# Reading a minibinder interface on CheW, mutation by mutation

A proline sits in a strand of CheW from Thioalkalivibrio, its ring forming a hydrophobic patch with a nearby phenylalanine and valines. CheW, a coupling protein of bacterial chemotaxis, is our target, and a 64-residue minibinder is modelled against this patch.

Target sequence: MKIERSTPYALLASLDREGRRVNRELRRDIGTGWRGVLLRVADFRFLVDMDSIAEVADPLSLTRVPLADPAVLGVGNLRGLVLPVFDMGKLLLDVPLPHDAAGQRVVVAPQGHGMAGLLVSQVEGMRRCIPSQRRLQVSVPDRVRPFITGGFDLGHRLHPVLDLDLLLNDTNRFAGMELAGASNTEQTATAV

Starting binder: MELRLPERLSDPDNNVRMVREEVDDEIIVYVTLRDDPDGYVAFRFEKDRDDPTYKFINFRVRRR

In silico complex, binder last:
């Protein structure tokens, strides 16, 4: 029953909806804050730019890669997407995460021309962070520091910001070269 | 650990195919999905005469 559509209230509701749309656009323009996803990796928590995450998936069936570093959990098929999946605890902290622990998720992020997955202990939701909360220096383990771009003070706790792109590319400690034109080399190298 | 990698490996349960290549002092494992050959992952490992383990160098995801 919408008896009030022709009333001043209905008009005010319509104007309010239009105003909310405009305010959302203005907040983007004038800096409505930074949106971070809070990830738990073992006993540590990190904020990650929400825009650097393509999706958060449940753990999936993985095929092991022979010779792979222990941080490489394997390769999965995410709806037809070839997805390498890494143990974020091993990569970031040298602390392997338990397999099959409740609450685990795979954070899917761009890498190269596709996607990579990071197994985390838990995804603890989104946090809206504003410039006054930003801190340039945060206390983190030395192993983690190369991937930290600062932090946010969210009241009870200072949360370091972790750059996923830095992490996903720093697993390439000795070489940063992309593999170009591999299809032809792969075929010729498989001779029996 | 003994580092014996067949030149080809398939996992039909996940529709995954792997092919190994050796170039100089590197081993490269190419991983594809059988139903979608346009995408692949290349895992690169370094051989070391003084260390019997292979060290992970990097990975790269590609699509055609």
């Amino acid at each position: 029953m919408k008896i009030e559509r022709s009333t001043p209230y209905a008009l005010l509701a319509s104007l309010d909806r239009e105003g909310r749309r405009v305010n959302r656009e203005l907040r983007r323009d004038i800096g409505t804050g930074w949106r971070g996803v809070l990830l738990r990796v073992a006993d540590f928590r990190f904020l990650v730019d929400m825009d650097s995450i393509a999706e958060v998936a449940d753990p999936l069936s993985l095929t092991r890669v022979p010779l792979a570093d222990p941080a490489v959990l394997g390769v999965g098929n995410l709806r037809g997407l070839v997805l390498p999946v890494f143990d974020m605890g091993k990569l970031l902290l040298d602390v392997p995460l338990p397999h099959d622990a409740a609450g685990q998720r795979v954070v899917v992020a761009p890498q190269g021309h596709g996607m990579a997955g990071l197994l985390v202990s838990q995804v603890e939701g989104m946090r809206r962070c504003i410039p006054s909360q930003r801190r340039l220096q945060v206390s983190v383990p030395d192993r983690v520091r190369p991937f930290i771009t600062g932090g946010f003070d969210l009241g009870h706790r200072l949360h370091p910001v972790l750059d996923l792109d830095l992490l996903l590319n720093d697993t390439n400690r000795f070489a940063g070269m992309e593999l170009a034109g591999a299809s032809n080399t792969e075929q010729t190298a498989t001779a029996v | 650990m003994e580092l014996r990698l067949p030149e080809r490996l398939s996992d039909p349960d996940n529709n995954v195919r792997m092919v190994r290549e050796e170039v100089d002092d590197e081993i490269i494992v190419y991983v594809t999905l059988r139903d979608d050959p346009d995408g692949y992952v290349a895992f690169r490992f370094e051989k070391d005469r003084d260390d019997p383990t292979y060290k992970f160098i990097n990975f790269r995801v590609r699509r055609r």

The proline is target P84, and binder V41, F43, F59 and V61 gather around it from strands 4 and 5. The binder's earlier strands meet the target loop running from S61 to D69. All structures here, and every gain, loss or tie, are computed rather than measured. Each round mutates the parent sequence, meaning the best binder so far.

## Round 1: F56Q

The predicted change in binding for F56Q is a decrease. On binder strand 5, F56 lies against target D69 and V72. Glutamine instead hydrogen-bonds to the backbone of target F174 and rests against F174 and A175, while the binder shifts and its F43 leaves target P84. The new polar contact apparently does not repay the lost packing.

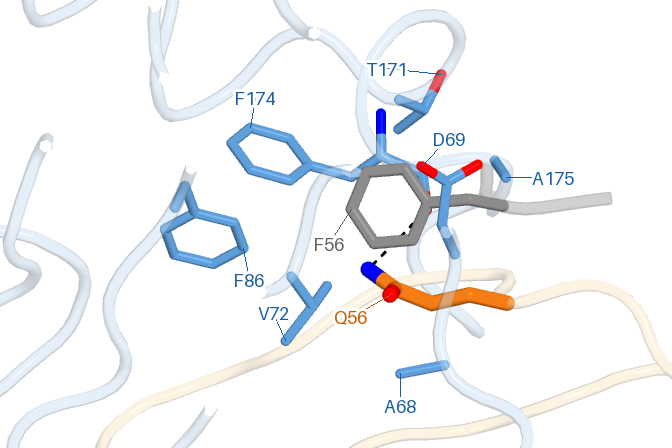
F56Q, with the old side chain in gray, the new in orange, and target residues including D69, V72 and F174 in blue. These views use one predicted model apiece and draw its polar contacts as dashes; the text counts only contacts that most of the models share.

## Round 2: L33N

L33N is predicted to make the binder less potent. This strand 3 leucine spans target N77, G80, L81 and V82. Asparagine keeps V82 and hydrogen-bonds to N77, but the binder moves: its D35 and D36 pick up contacts, and its F45 loses target A68. A nonpolar side chain seems to seat this edge better.

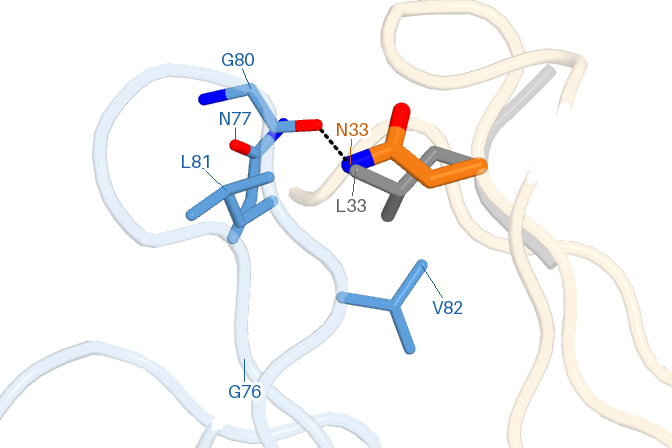
L33N beside target N77, G80, L81 and V82.

## Round 3: F59D

With F59D, the modelled affinity falls sharply. The strand 5 phenylalanine nestles among target P84, F86, Q111, A116 and L168, whereas the aspartate variant cannot be placed reliably. A short carboxylate would probably leave this largely nonpolar pocket unfilled and be costly to strip of water.

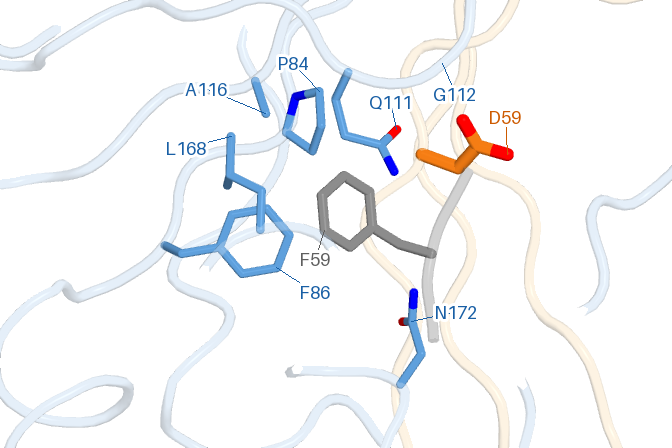
F59D laid onto the parent's pose, among target P84, F86, A116 and L168.

## Round 4: V61L

Against the parent sequence, V61L likely loses on predicted binding. Binder V61, on strand 5, touches target P84 and G114, and its backbone hydrogen-bonds to target Q111 and H113. Leucine gives no dependable complex. It is longer and lacks valine's strand-favoring β-branch, so it may disturb that backbone pairing.

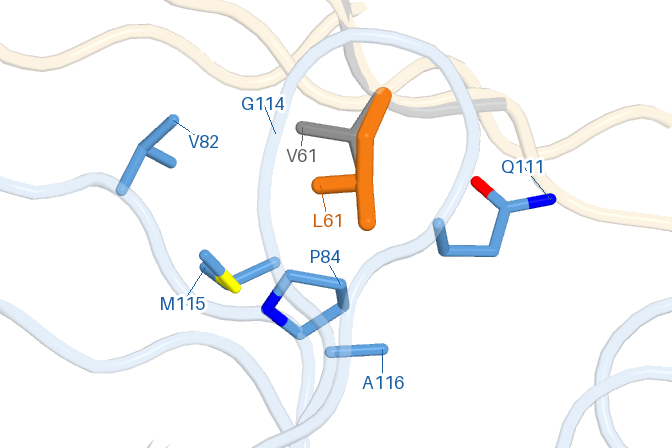
V61L overlaid on the parent's pose, near target P84, Q111 and G114.

## Round 5: R62E

For R62E, the computed effect on binding is an increase. The strand 5 arginine only grazes target H113, while glutamate forms a hydrogen bond with it. The binder also repositions, and its L3, L5 and N14 give up packing against target L67, P66 and S61, respectively. The new bond may help, though its effect cannot be separated from that movement. R62E is carried forward.

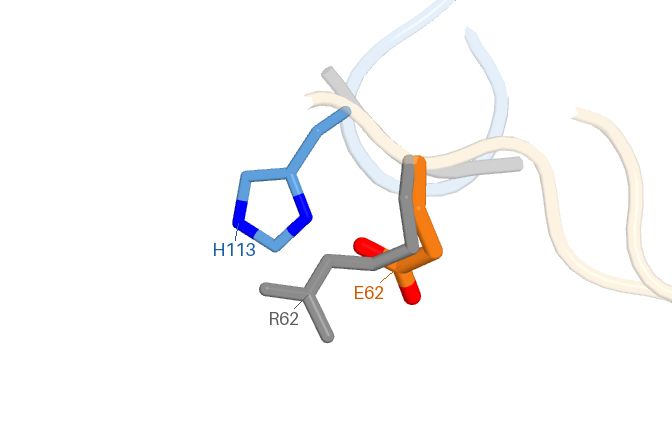
R62E beside target H113, with the old binder laid onto the new pose.

## Round 6: G39M

G39M renders the binder more potent in the prediction. Glycine on strand 4 has no side chain and scarcely reaches target V82. Methionine lies across target V82, H113 and G114, plausibly filling vacant space at the rim of the hydrophobic patch with its flexible chain. G39M joins R62E in the parent sequence.

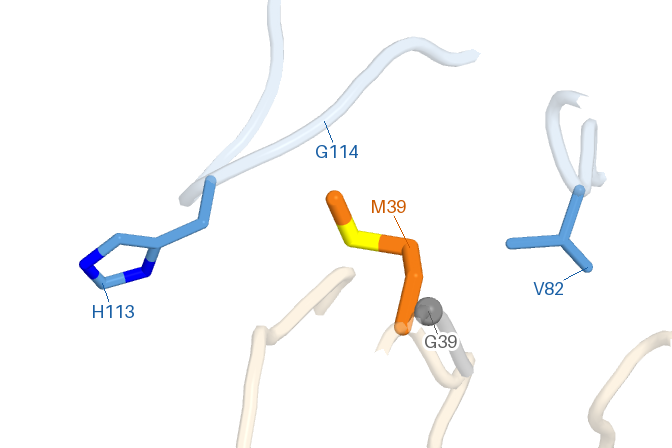
G39M with target V82, H113 and G114.

## Round 7: V41M

With V41M, the expected affinity drops steeply. Binder V41, also on strand 4, sits directly on target V82 and P84, and the variant has no trustworthy placement. Unlike position 39, this spot is probably already full, so a longer side chain would hold the surfaces apart.

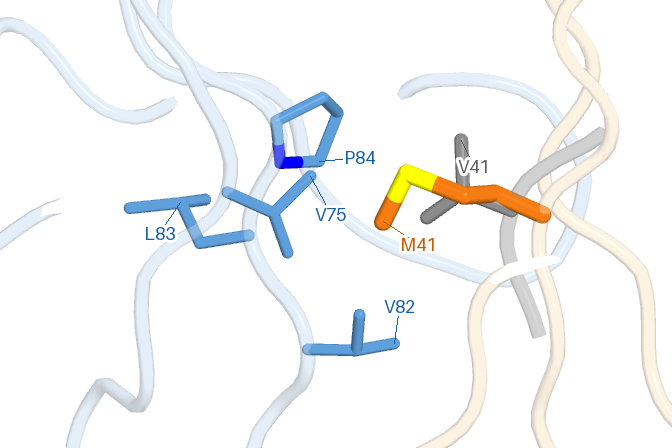
V41M near target V75, V82 and P84.

## Round 8: L33Y

Compared with the parent sequence, L33Y is predicted to lose heavily on binding. Tyrosine hydrogen-bonds to the backbone of target V75 and contacts G76, N77 and V82, but lets go of G80 and L81. As the binder shifts, its M39 comes off target V82 and G114, and its D11 stops packing against target T63. As with asparagine, an added hydrogen bond seems a poor trade for leucine's fit.

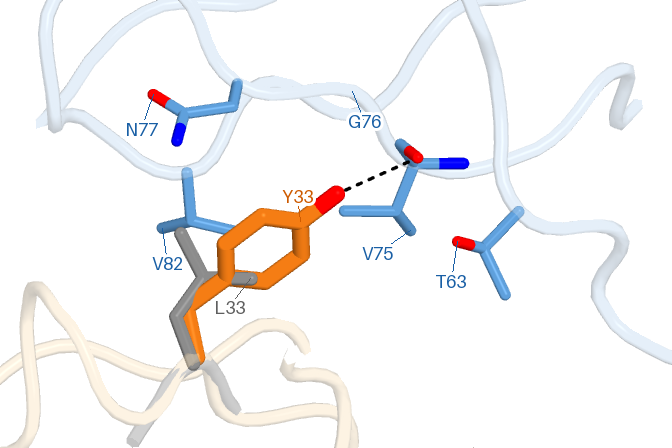
L33Y near target V75, N77 and V82, with the old binder laid onto the new pose.

## Round 9: V61D

The predicted result of V61D is a large decrease in binding. Valine's contacts with target P84 and G114 give way to an uncertain arrangement. Aspartate favors strands poorly and would put a charge beside the proline ring, which may be why its penalty is more severe than leucine's.

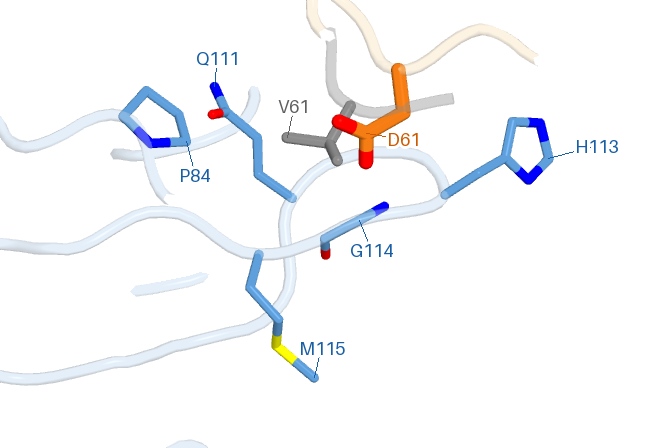
V61D with target P84, Q111, H113 and G114.

## Round 10: F59D

F59D, now on the parent sequence carrying G39M/R62E, makes the modelled binder far less potent. Binder F59 still occupies the pocket lined by target P84, F86 and L168, and aspartate again yields no reliable complex. The gains at the rim apparently cannot replace this ring.

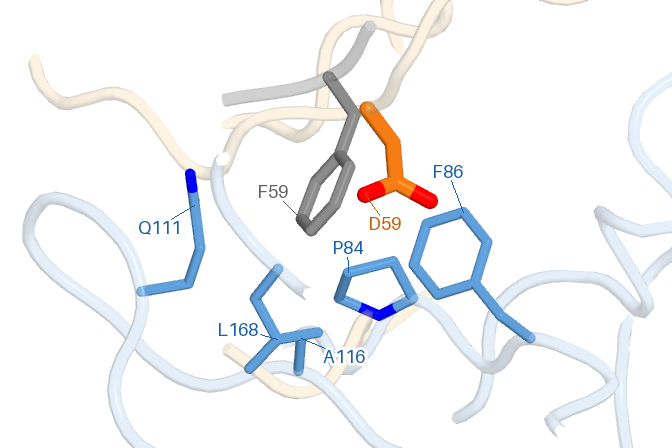
F59D superposed on the parent's pose, among target P84, F86, Q111 and L168.

## Round 11: F43Y

With F43Y, computed affinity falls a long way. From strand 4, binder F43 reaches into a wholly nonpolar cluster of target V65, V72, V75, P84 and F86. Tyrosine adds only a hydroxyl, yet the variant cannot be positioned with confidence. That group probably finds neither room nor a hydrogen-bonding partner.

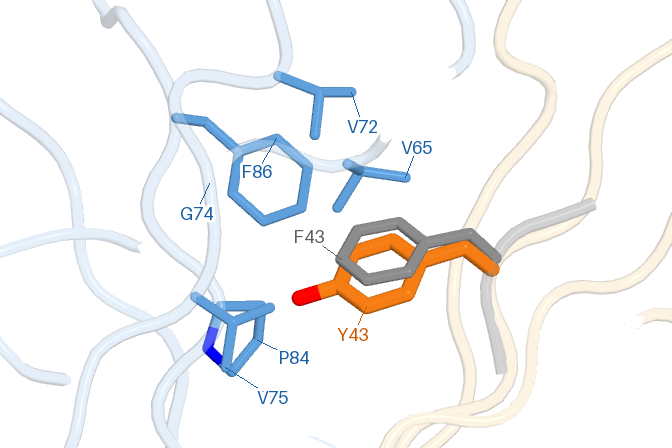
F43Y laid onto the parent's pose, among target V65, V72, V75, P84 and F86.

## Round 12: F43V

Against the parent sequence, F43V likely loses by a wide margin in predicted binding. No convincing complex emerges. Valine is nonpolar, but presumably too short to bridge target V65 and F86 as the ring does. Together with tyrosine, it suggests that both size and polarity matter here.

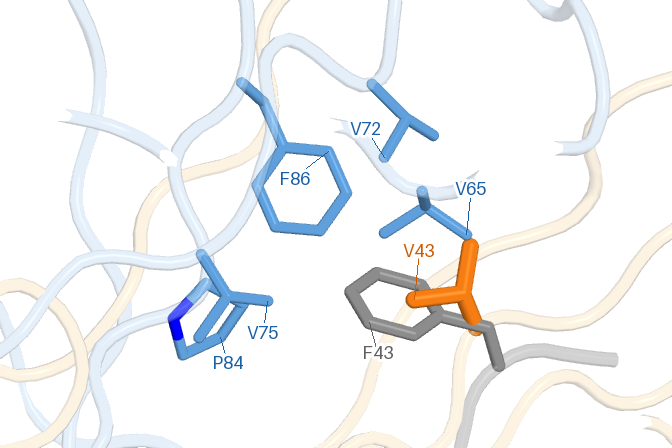
F43V overlaid on the parent's pose, near target V65, V75 and F86.

## Round 13: R63M

The modelled change in binding for R63M is a decrease. At the end of binder strand 5, arginine and methionine alike only brush target H113, so the contacts do not explain the loss.

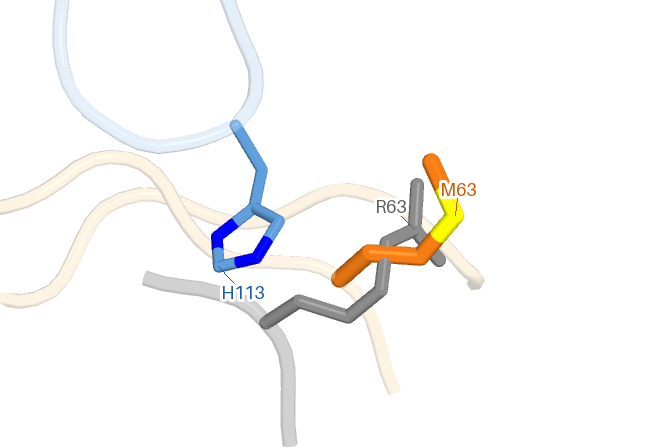
R63M beside target H113.

## Round 14: L9F

L9F leaves the binder's predicted potency about the same. On strand 1, leucine rests on target P66, whereas phenylalanine meets target T63, and binder N14 gains hydrogen bonds to target S61 and N77. This looks like an even exchange at the periphery. The parent sequence keeps L9.

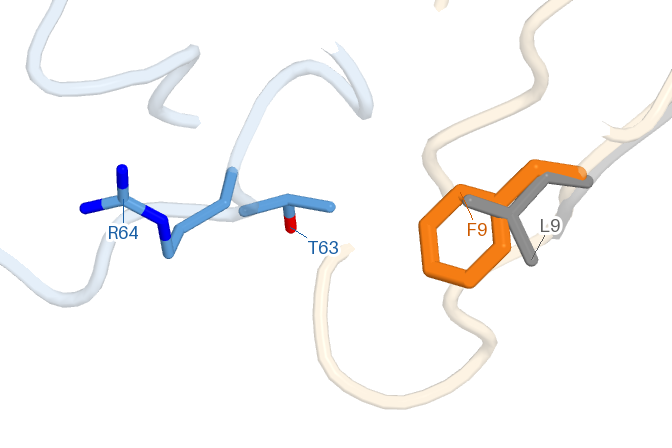
L9F near target T63 and R64, with the old binder laid onto the new pose.

## Round 15: E62K

With E62K, the predicted affinity rises. Lysine gives up glutamate's hydrogen bond and hardly reaches target H113. Elsewhere, binder F45 gains target V72, binder N58 bonds to the backbone of target T171, and the backbone of binder R63 bonds to target H113, although binder M39 loses target G114.

Since glutamate improves on arginine and lysine improves on glutamate, neither charge nor the side-chain bond explains the series. The benefit may lie in how neighboring residues settle. K62 is carried forward.

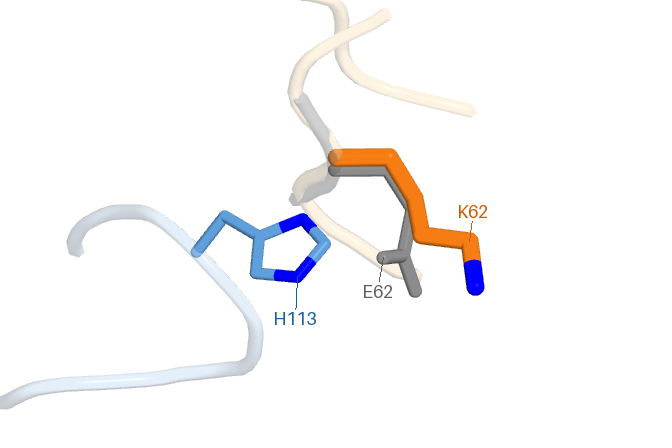
E62K beside target H113, with the old binder laid onto the new pose.

## Round 16: F59W

Set against the parent sequence, F59W is expected to lose badly on binding. Phenylalanine fits among target P84, F86, Q111, A116 and L168, but the tryptophan variant has no well-defined placement. The indole is probably too bulky. Taken with aspartate, this suggests a pocket that selects for shape as well as hydrophobicity.

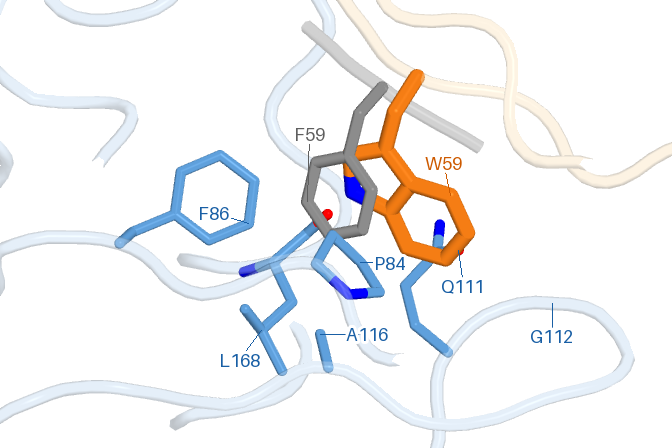
F59W superposed on the parent's pose, among target P84, F86, A116 and L168.

## Round 17: F56A

For F56A, the computed change in binding is a large decrease. In this parent sequence, binder F56 contacts target F86 and L91 as well as D69 and V72, and its backbone hydrogen-bonds to D69. With alanine, the complex becomes uncertain. The backbone could still make that bond, so the missing ring is the likelier cause, consistent with the glutamine result.

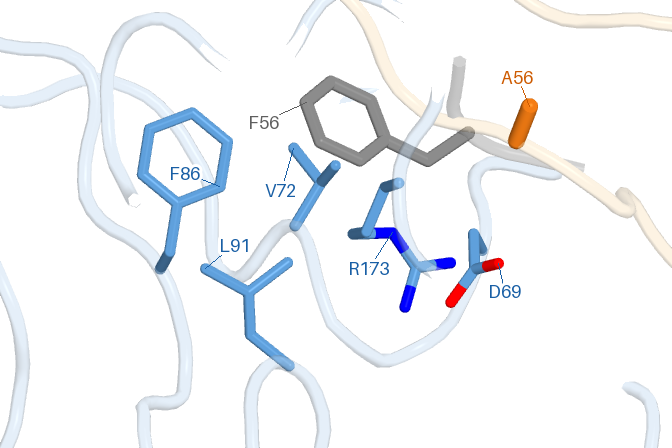
F56A laid onto the parent's pose, near target D69, V72, F86 and L91.

## The final design and what the target wants

The best design overall comes from round 15. It carries G39M/R62K relative to the start and is predicted to bind far better.

Final binder: MELRLPERLSDPDNNVRMVREEVDDEIIVYVTLRDDPDMYVAFRFEKDRDDPTYKFINFRVKRR

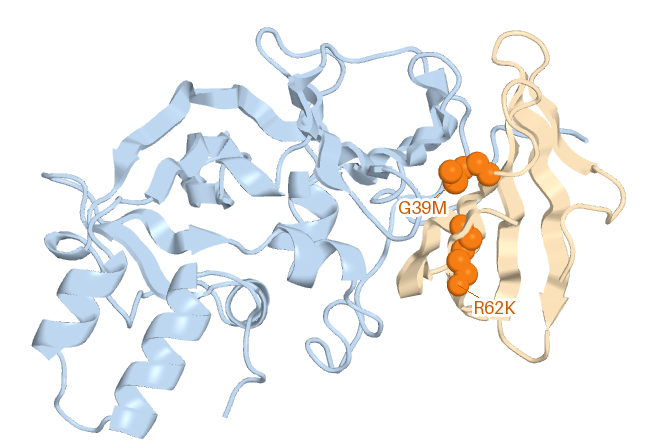
The final complex, with the target in pale blue, the binder in pale orange, and the G39M/R62K side chains as orange spheres.

The predictions favor a closely fitted hydrophobic face over target P84, F86 and the surrounding valines. Binder positions 43, 56 and 59 do best with phenylalanine, 41 and 61 with compact valine, and 33 with leucine. Hydrogen bonds border this core, from the backbone of binder strand 5 to target D69, Q111 and H113, and from binder D11 and N14 to target T63, though those two residues are never mutated.

The modelled gains come at the rim near target H113. There, methionine at binder position 39 adds packing where glycine offers little, and lysine is the best residue tried at 62, for reasons that remain unclear. Binder position 63 prefers arginine to methionine, while position 9 accepts leucine or phenylalanine.

The predictions argue against putting charges or polar groups into the core, shrinking its rings, or enlarging side chains that already fit. They also disfavor trading established packing at binder positions 33 and 56 for a new hydrogen bond.